Mutating a minibinder against a bacterial DUF2283 protein

The starting design was a 93-residue helical minibinder set against a bacterial DUF2283 domain-containing protein. All structures and binding outcomes here were computed, not measured.

Target: MKLEYDAEADAAYIRLSDKLSHQTEEESDVCIVDYDEKGHVVAIELLSVFGFAGTSLYALVQKGLLSSENAESLLRELRNALVTA

Starting design: NKKKKLKKGETEKEQQRRERKEKNREINKKLREKNKEAGLEAMVRAYIKNAKMSLEEVLDMFLEIVKKNLGMSEEDAKAFLEREYAEVKKEQQ

Predicted complex (target, then binder):
């Protein structure tokens, strides 16, 4: 799992897998998700982290697309990025 | 808004991500400055509600973010987070 945060743009890119992206969906106005051929999440793009990262990631948890453990881990990494930015 | 072709060595996905970041850079900067408190409230509430965080864990995770982003003292940042925690727990009753 790799996370990039761009503080000037307030955008994050999260790669969960090295598999090829088969399909990309705009899951919300602030969340774009790449899926493999089997429908598993391979990447998540958060277009506005400030205020929306938790809502976006936990929406994916509710859909069964992301584990709550992974969402919590990602939010911890985003917190660390926000503090050092 | 100019749309650009791929830069040398860049995948189509990478180009699309870069273009979205460039397009949204100023918009998100303004939103973050204008709505800092509301945005942090939403983040904290989602954590409390969905990640099953205790108050201690919420303070540990968000105290420095609140201090830095809202320019609050440690005392005021704690009060902010304690209020949000209490409000979410009240709503869950």
């Amino acid at each position: 799992m790799k996370l990039e945060y761009d503080a000037e743009a307030d955008a994050a890119y999260i790669r969960l897998s090295d598999k090829l992206s088969h399909q990309t969906e705009e899951e919300s106005d602030v969340c774009i998700v790449d899926y493999d051929e089997k429908g598993h999440v391979v990447a998540i793009e958060l277009l506005s982290v400030f205020g929306f990262a938790g809502t976006s990631l936990y929406a994916l948890v509710q859909k069964g697309l992301l584990s709550s453990e992974n969402a919590e881990s990602l939010l911890r990494e985003l917190r660390n990025a926000l503090v050092t930015a | 808004n100019k749309k650009k072709k791929l830069k040398k060595g860049e995948t189509e996905k990478e180009q699309q991500r870069r273009e979205r970041k460039e397009k949204n850079r100023e918009i998100n900067k303004k939103l973050r400055e204008k709505n800092k408190e509301a945005g942090l409230e939403a983040m904290v509430r989602a954590y409390i509600k969905n990640a099953k965080m205790s108050l201690e864990e919420v303070l540990d995770m968000f105290l420095e973010i609140v201090k830095k982003n809202l320019g609050m003292s440690e005392e005021d940042a704690k009060a902010f987070l304690e209020r949000e925690y209490a409000e979410v727990k009240k709503e869950q009753q």

The binder's first helix lay along the target's strands, with Lys13, Arg20, Lys21 and Arg25 pairing with the target's Asp34, Glu45, Asp6 and Glu8. Its second and third helices met the target's Phe50 loop and helical residues including Tyr58, Leu75 and Arg79. Each step mutated the best design so far, called the reference, which began as this one.

Step 1, A46H, was disfavored by the calculation. Ala46, in the binder's second helix, had sat against target Gly54, and the mutant had no reliable pose. An imidazole ring was probably too bulky for so close an approach.

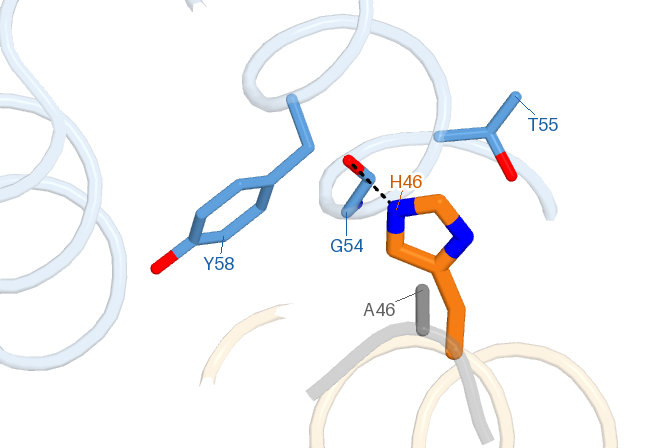
A46H near target Gly54, Thr55 and Tyr58, with the old side chain gray, the new one orange and target residues blue. Throughout, dashed lines are the polar contacts of just the one model drawn; the text counts only contacts that most of the models share.

Step 2 combined R25K and L40E, and the calculation disfavored the pair. Binder Arg25 had bridged target Asp6 and Glu8, while Leu40 had rested on target Phe50. No dependable pose emerged; losing the guanidinium or putting a charge beside the aromatic ring could each have been responsible.

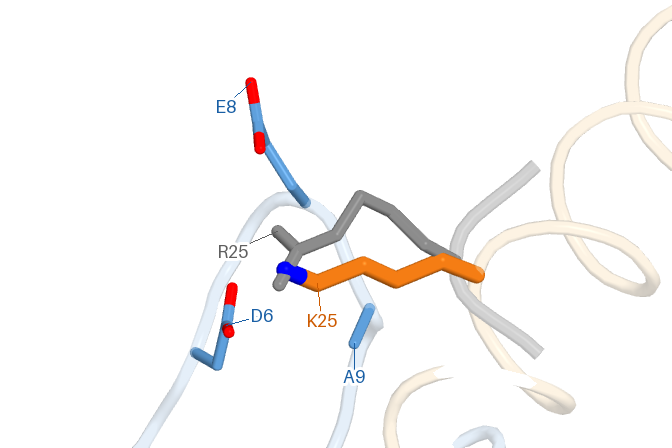
R25K beside target Asp6, Glu8 and Ala9.

In step 3, K21I with E57K was favored and became the reference. In the first helix, Ile21 gave up lysine's salt bridge to target Asp6 but still touched target Ala11. In the third, Glu57 had lacked a steady partner, whereas Lys57 paired with target Glu72. That charge match may have helped, though neither mutation was tried alone.

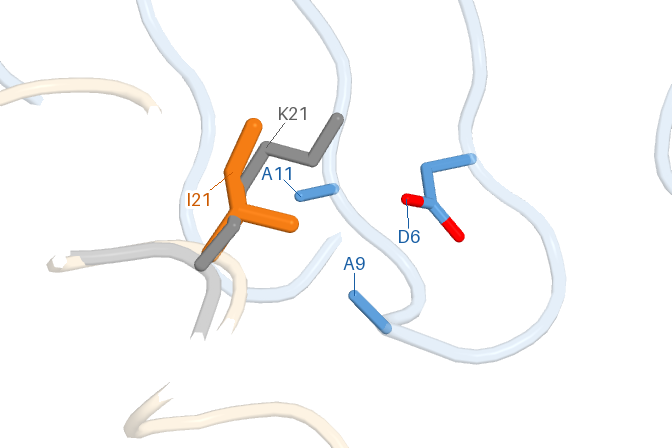
K21I beside target Asp6, Ala9 and Ala11.

Step 4, Y47F with E64D, made no real difference, so the reference stayed. Phe47, in the second helix, kept target Leu75 but lost tyrosine's contact with target Tyr58 and hydrogen bond to Glu72. Binder residue 64 only grazed target Val83 either way. New second-helix packing on target Phe52 may have offset the losses.

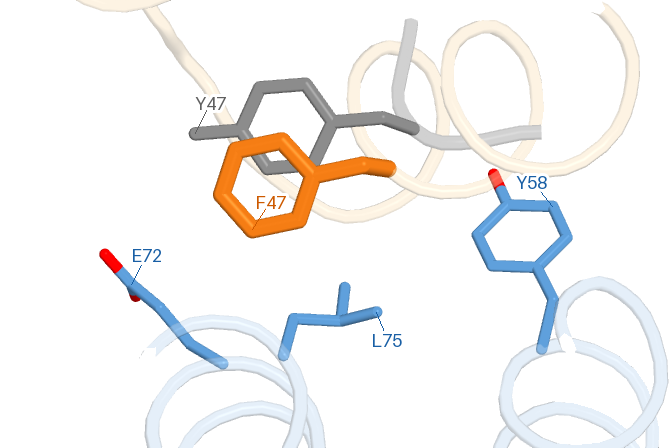
Y47F among target Tyr58, Glu72 and Leu75.

The calculation was indifferent to N24Y in step 5, and it was not kept. Asn24, in the first helix, had hardly reached target Leu47, and the tyrosine packed against it. Elsewhere, binder Met61 gained target Leu75, while Arg32 and Ile65 slipped off target Phe50 and Val83.

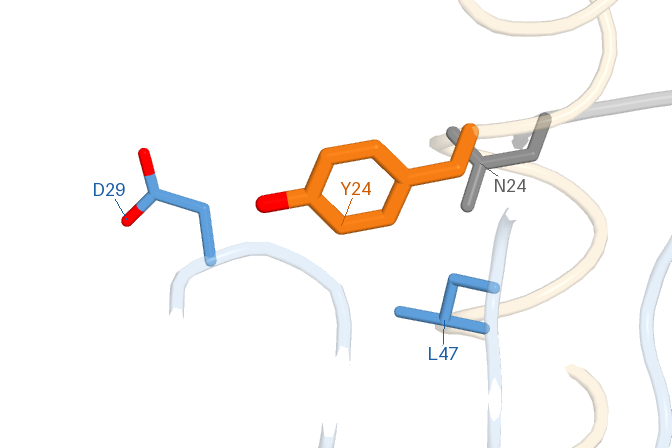
N24Y near target Asp29 and Leu47.

Step 6 paired K13H with I65Y and was strongly disfavored. Binder Lys13 had bonded to target Thr24 and Asp34, and Ile65 had lain against target Arg79 and Val83. The mutant could not be placed with confidence. Histidine, shorter and mostly neutral, would replace the salt bridge poorly, and tyrosine may have crowded the third helix.

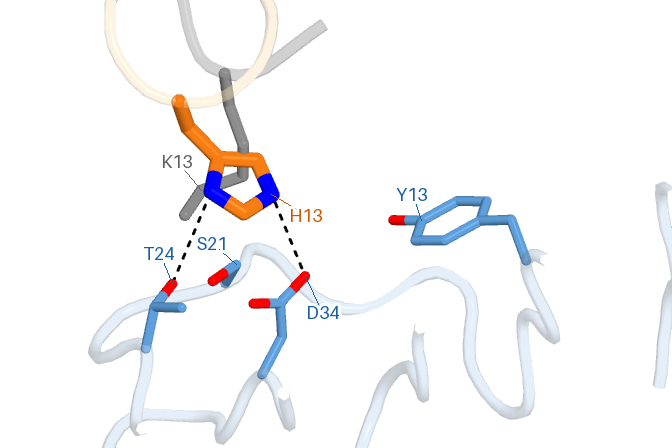
K13H near target Tyr13, Ser21, Thr24 and Asp34.

F62K, in step 7, was also heavily disfavored, with no reliable pose. Phe62, in the third helix, had made no steady target contact, so lost contacts did not explain this. The lysine may have disrupted the binder's own hydrophobic packing.

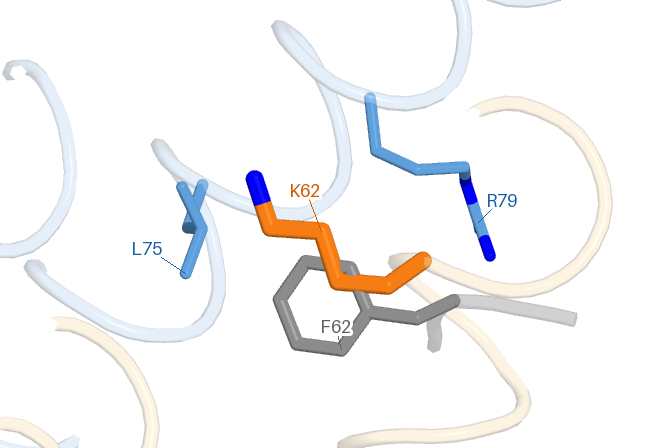
F62K, with the variant laid onto the earlier design's pose, near target Leu75 and Arg79.

In step 8, the calculation strongly disfavored I21L with L40N. Binder Ile21 had touched target Ala11 and Leu40 target Phe50, but the mutant's placement was uncertain. A polar amide facing the phenyl ring seemed the likelier problem, although leucine's different branching could have mattered.

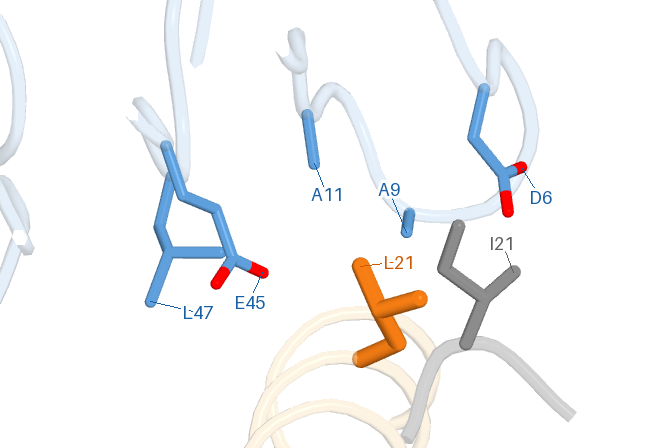
I21L near target Asp6, Ala9, Ala11, Glu45 and Leu47.

Step 9, A51G, was favored and joined the reference. Neither residue at this binder loop position steadily touched the target. Farther away, binder Asn24 gained hydrogen bonds to the backbone of target Ala9 and Leu47, while Arg17 lost its bond to target Tyr13. Glycine's flexibility perhaps let the helices settle differently.

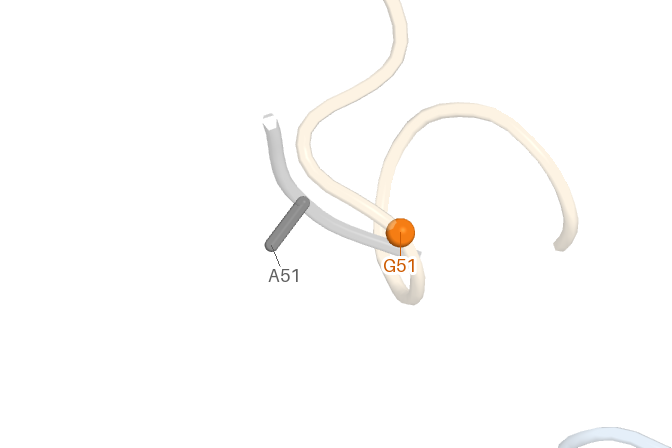
A51G, with no target residue close enough to draw.

N28M was disfavored by the calculation in step 10. Asn28, in the first helix, had hydrogen-bonded to the backbone of target Ala9; methionine leaned on target Ser48 instead, and binder Arg20 and Asn24 lost interactions with target Leu47. The exposed backbone apparently suited a small amide better.

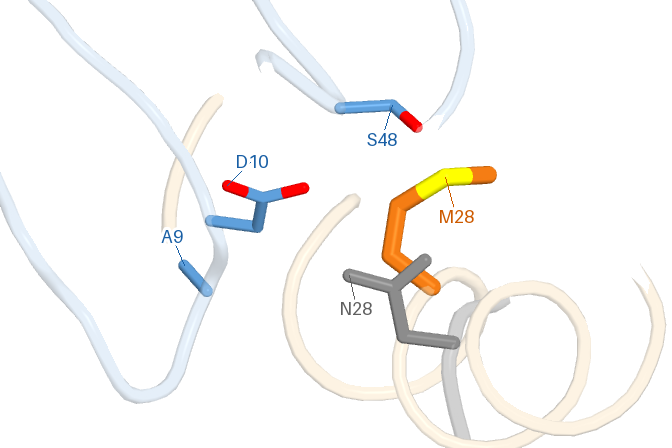
N28M near target Ala9, Asp10 and Ser48.

Step 11, R17M, came out about level and was set aside. Arg17, in the first helix, had lain across target Tyr13 and Glu45, whereas methionine only brushed target Ile32. Binder Asn24 also lost its bonds to the target backbone. The contacts did not explain why this cost so little.

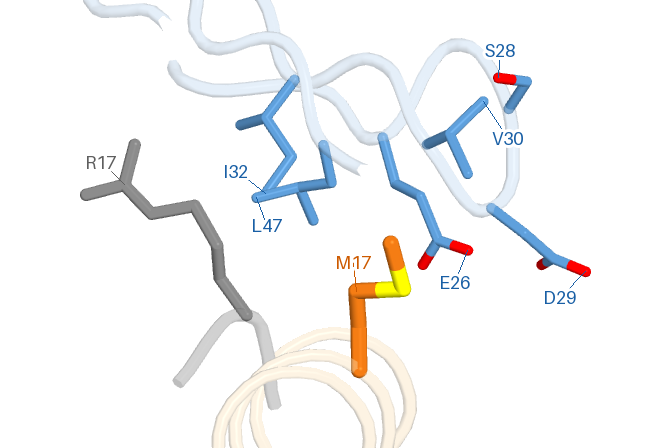
R17M, with the old binder laid onto the new pose, near target Glu26, Val30, Ile32 and Leu47.

For step 12, L40A with A42G, the calculation favored the existing reference. Both mutations trimmed the second helix: residue 40 lost its light touch on target Phe50 and Gly51, and residue 42 left target Phe52. Binder Arg32 gained a salt bridge to target Asp10, seemingly too little to offset thinner packing or a glycine-loosened helix.

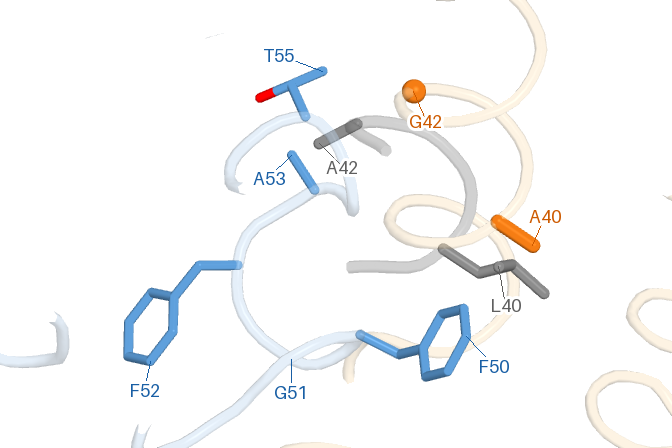
A42G and L40A near target Phe50, Gly51, Phe52 and Ala53.

M43A, in step 13, was neither favored nor disfavored, and Met43 stayed. This second-helix residue had reached target Phe50, Gly54 and Leu75; alanine touched only Phe50 and Gly51. Binder Tyr47 traded target Glu72 for backbone bonds to Val49 and Gly54, perhaps compensating by using the vacated space.

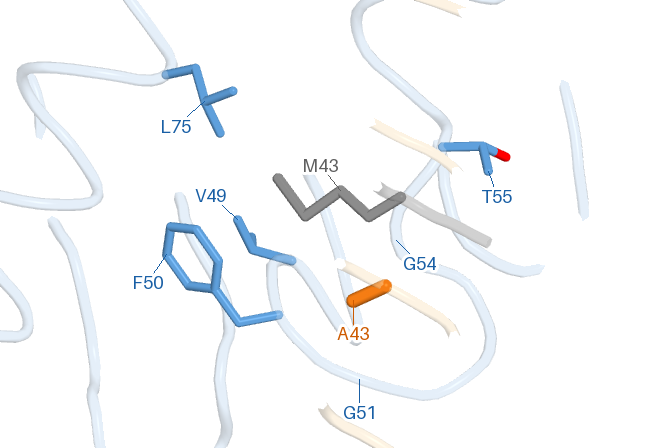
M43A among target Val49, Phe50, Gly51, Gly54 and Leu75.

Step 14 brought N24R and M61F, which the calculation disfavored by a wide margin. Binder Asn24 had bonded to the backbone of target Ala9 and Leu47, and Met61 had fitted against target Leu75 and Arg76. With no trustworthy pose, either a charge near a nonpolar patch or a rigid ring replacing flexible methionine was a plausible cause.

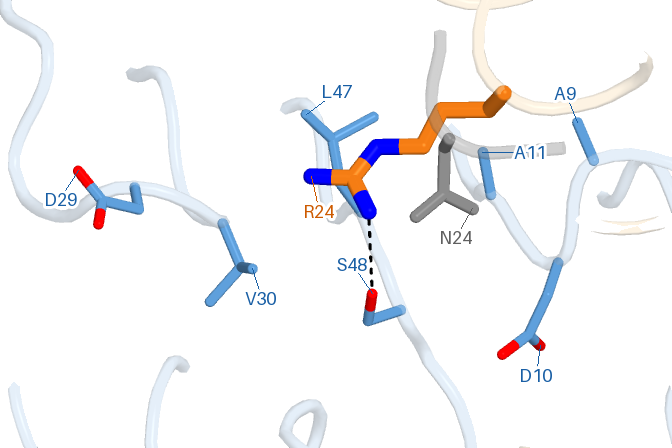
N24R near target Ala9, Val30, Leu47 and Ser48.

Step 15 returned to N24Y, which was strongly favored and entered the reference. The ring exchanged asparagine's backbone bonds for packing across target Val30, Leu47 and Ser48, and binder Arg17 regained its hydrogen bond to target Tyr13. The background differed from step 5 only by A51G, suggesting that the glycine allowed a pose in which tyrosine covered more of this largely nonpolar patch.

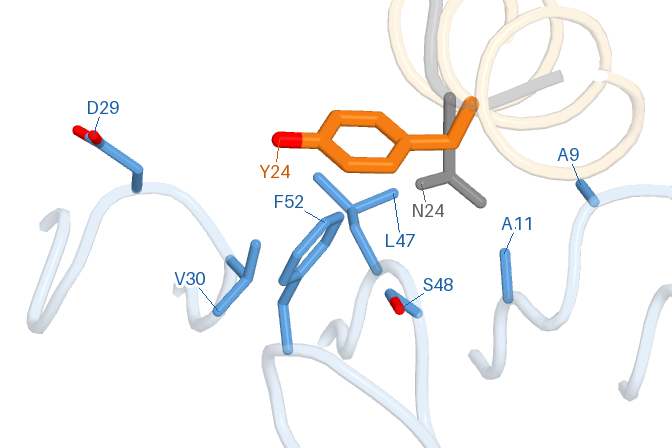
N24Y near target Val30, Leu47, Ser48 and Phe52.

In step 16, N50P was sharply disfavored. Asn50, at the end of the second helix, had packed on target Tyr58 and hydrogen-bonded to target Ser68. Proline did neither and, lacking a backbone NH, may also have distorted the helix.

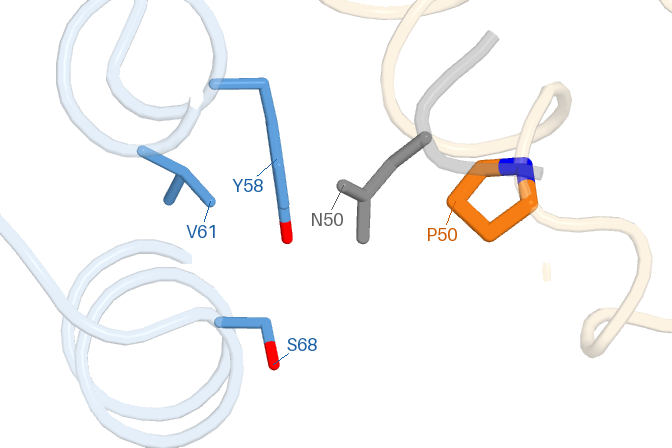
N50P near target Tyr58, Val61 and Ser68.

The calculation strongly disfavored Y24H with N50H in step 17. Binder His24 retained target Leu47 but not Val30 or Ser48, while His50 kept target Tyr58 without the Ser68 bond. Both sites lost interactions, so their shares could not be separated.

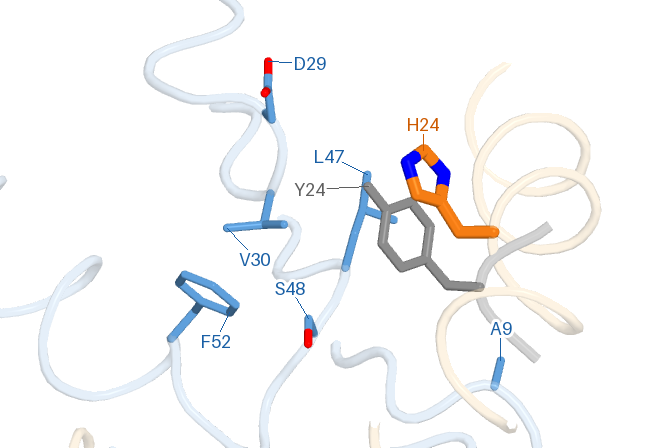
Y24H near target Val30, Leu47 and Ser48.

Step 18, N28K with A42E, was likewise strongly disfavored. Binder Asn28 had bonded to the backbone of target Glu8 and touched Ala9; lysine found no steady partner. Binder residue 42 merely skimmed target Thr55 before and after, and Asn50 lost target Ser68. As in step 10, removing the amide at 28 may have contributed.

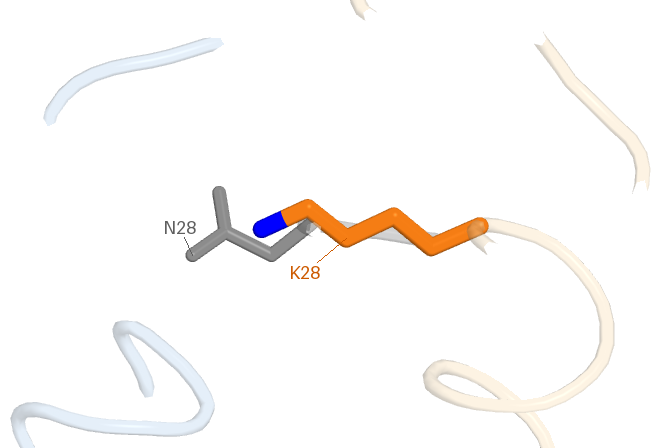
N28K, with the old binder laid onto the new pose and no target residue close enough to draw.

In step 19, Y47W with F62M was disfavored. Binder Trp47 added packing on target Leu57 and Ala71, and its hydrogen bond went to the Gly54 backbone instead of Glu72. Met62 scarcely reached target Leu75, which Phe62 had packed against. Binder Met43, Ala46 and Asn50 also lost contacts, so the larger ring may have displaced its neighbors.

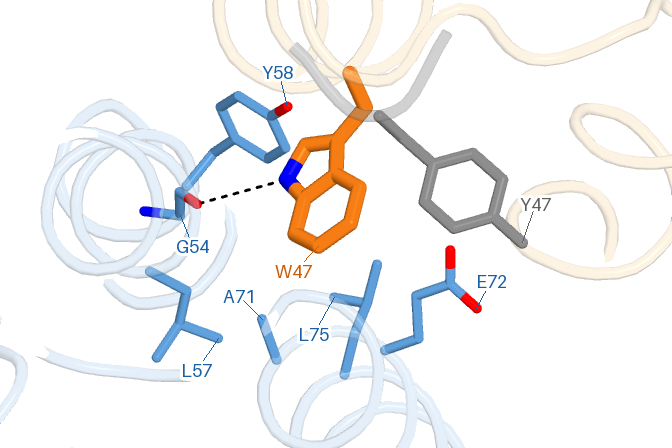
Y47W among target Gly54, Leu57, Tyr58, Ala71, Glu72 and Leu75.

The best design was the reference from step 15, carrying K21I, N24Y, A51G and E57K. The calculation favored it far above the start and modelled its interface confidently, although the salt bridge from binder Lys57 was no longer among its contacts.

Final design: NKKKKLKKGETEKEQQRRERIEKYREINKKLREKNKEAGLEAMVRAYIKNGKMSLEKVLDMFLEIVKKNLGMSEEDAKAFLEREYAEVKKEQQ

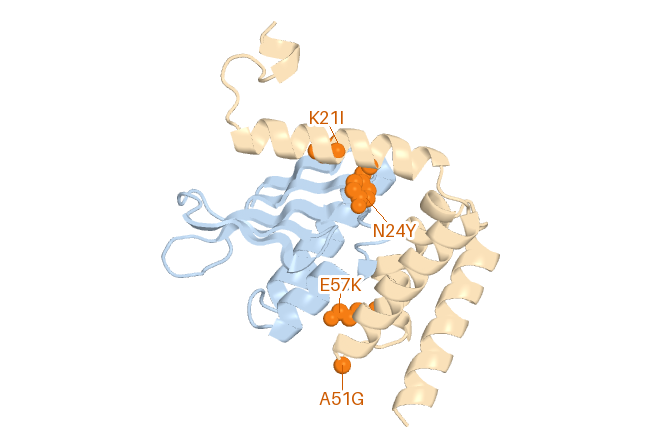
The final complex, with the target pale blue, the binder pale orange and side chains differing from the start as orange spheres.

Against this target, the predictions favored a first helix with long basic side chains at 13, 20 and 25 facing target Asp34, Glu45, Asp6 and Glu8. Among these, they favored isoleucine at 21 (introduced with Lys57), asparagine at 28 for the target backbone, and tyrosine at 24 over target Val30, Leu47 and Ser48, the last only once Gly51 was in the binder's loop.

On the other helices, the preferred design had nonpolar residues at 40, 61, 62 and 65 against target Phe50, Leu75 and Leu82, a small residue at 46, Tyr47 beside target Tyr58 and Glu72, and Asn50 reaching target Ser68. Binder positions 17 and 43 tolerated the substitutions tried. The predictions argued against histidine at 46, methionine at 28, proline at 50 and lysine at 62 and, less certainly because those mutations came in pairs, against polar or smaller residues at 40 and larger rings at 47, 61 and 65.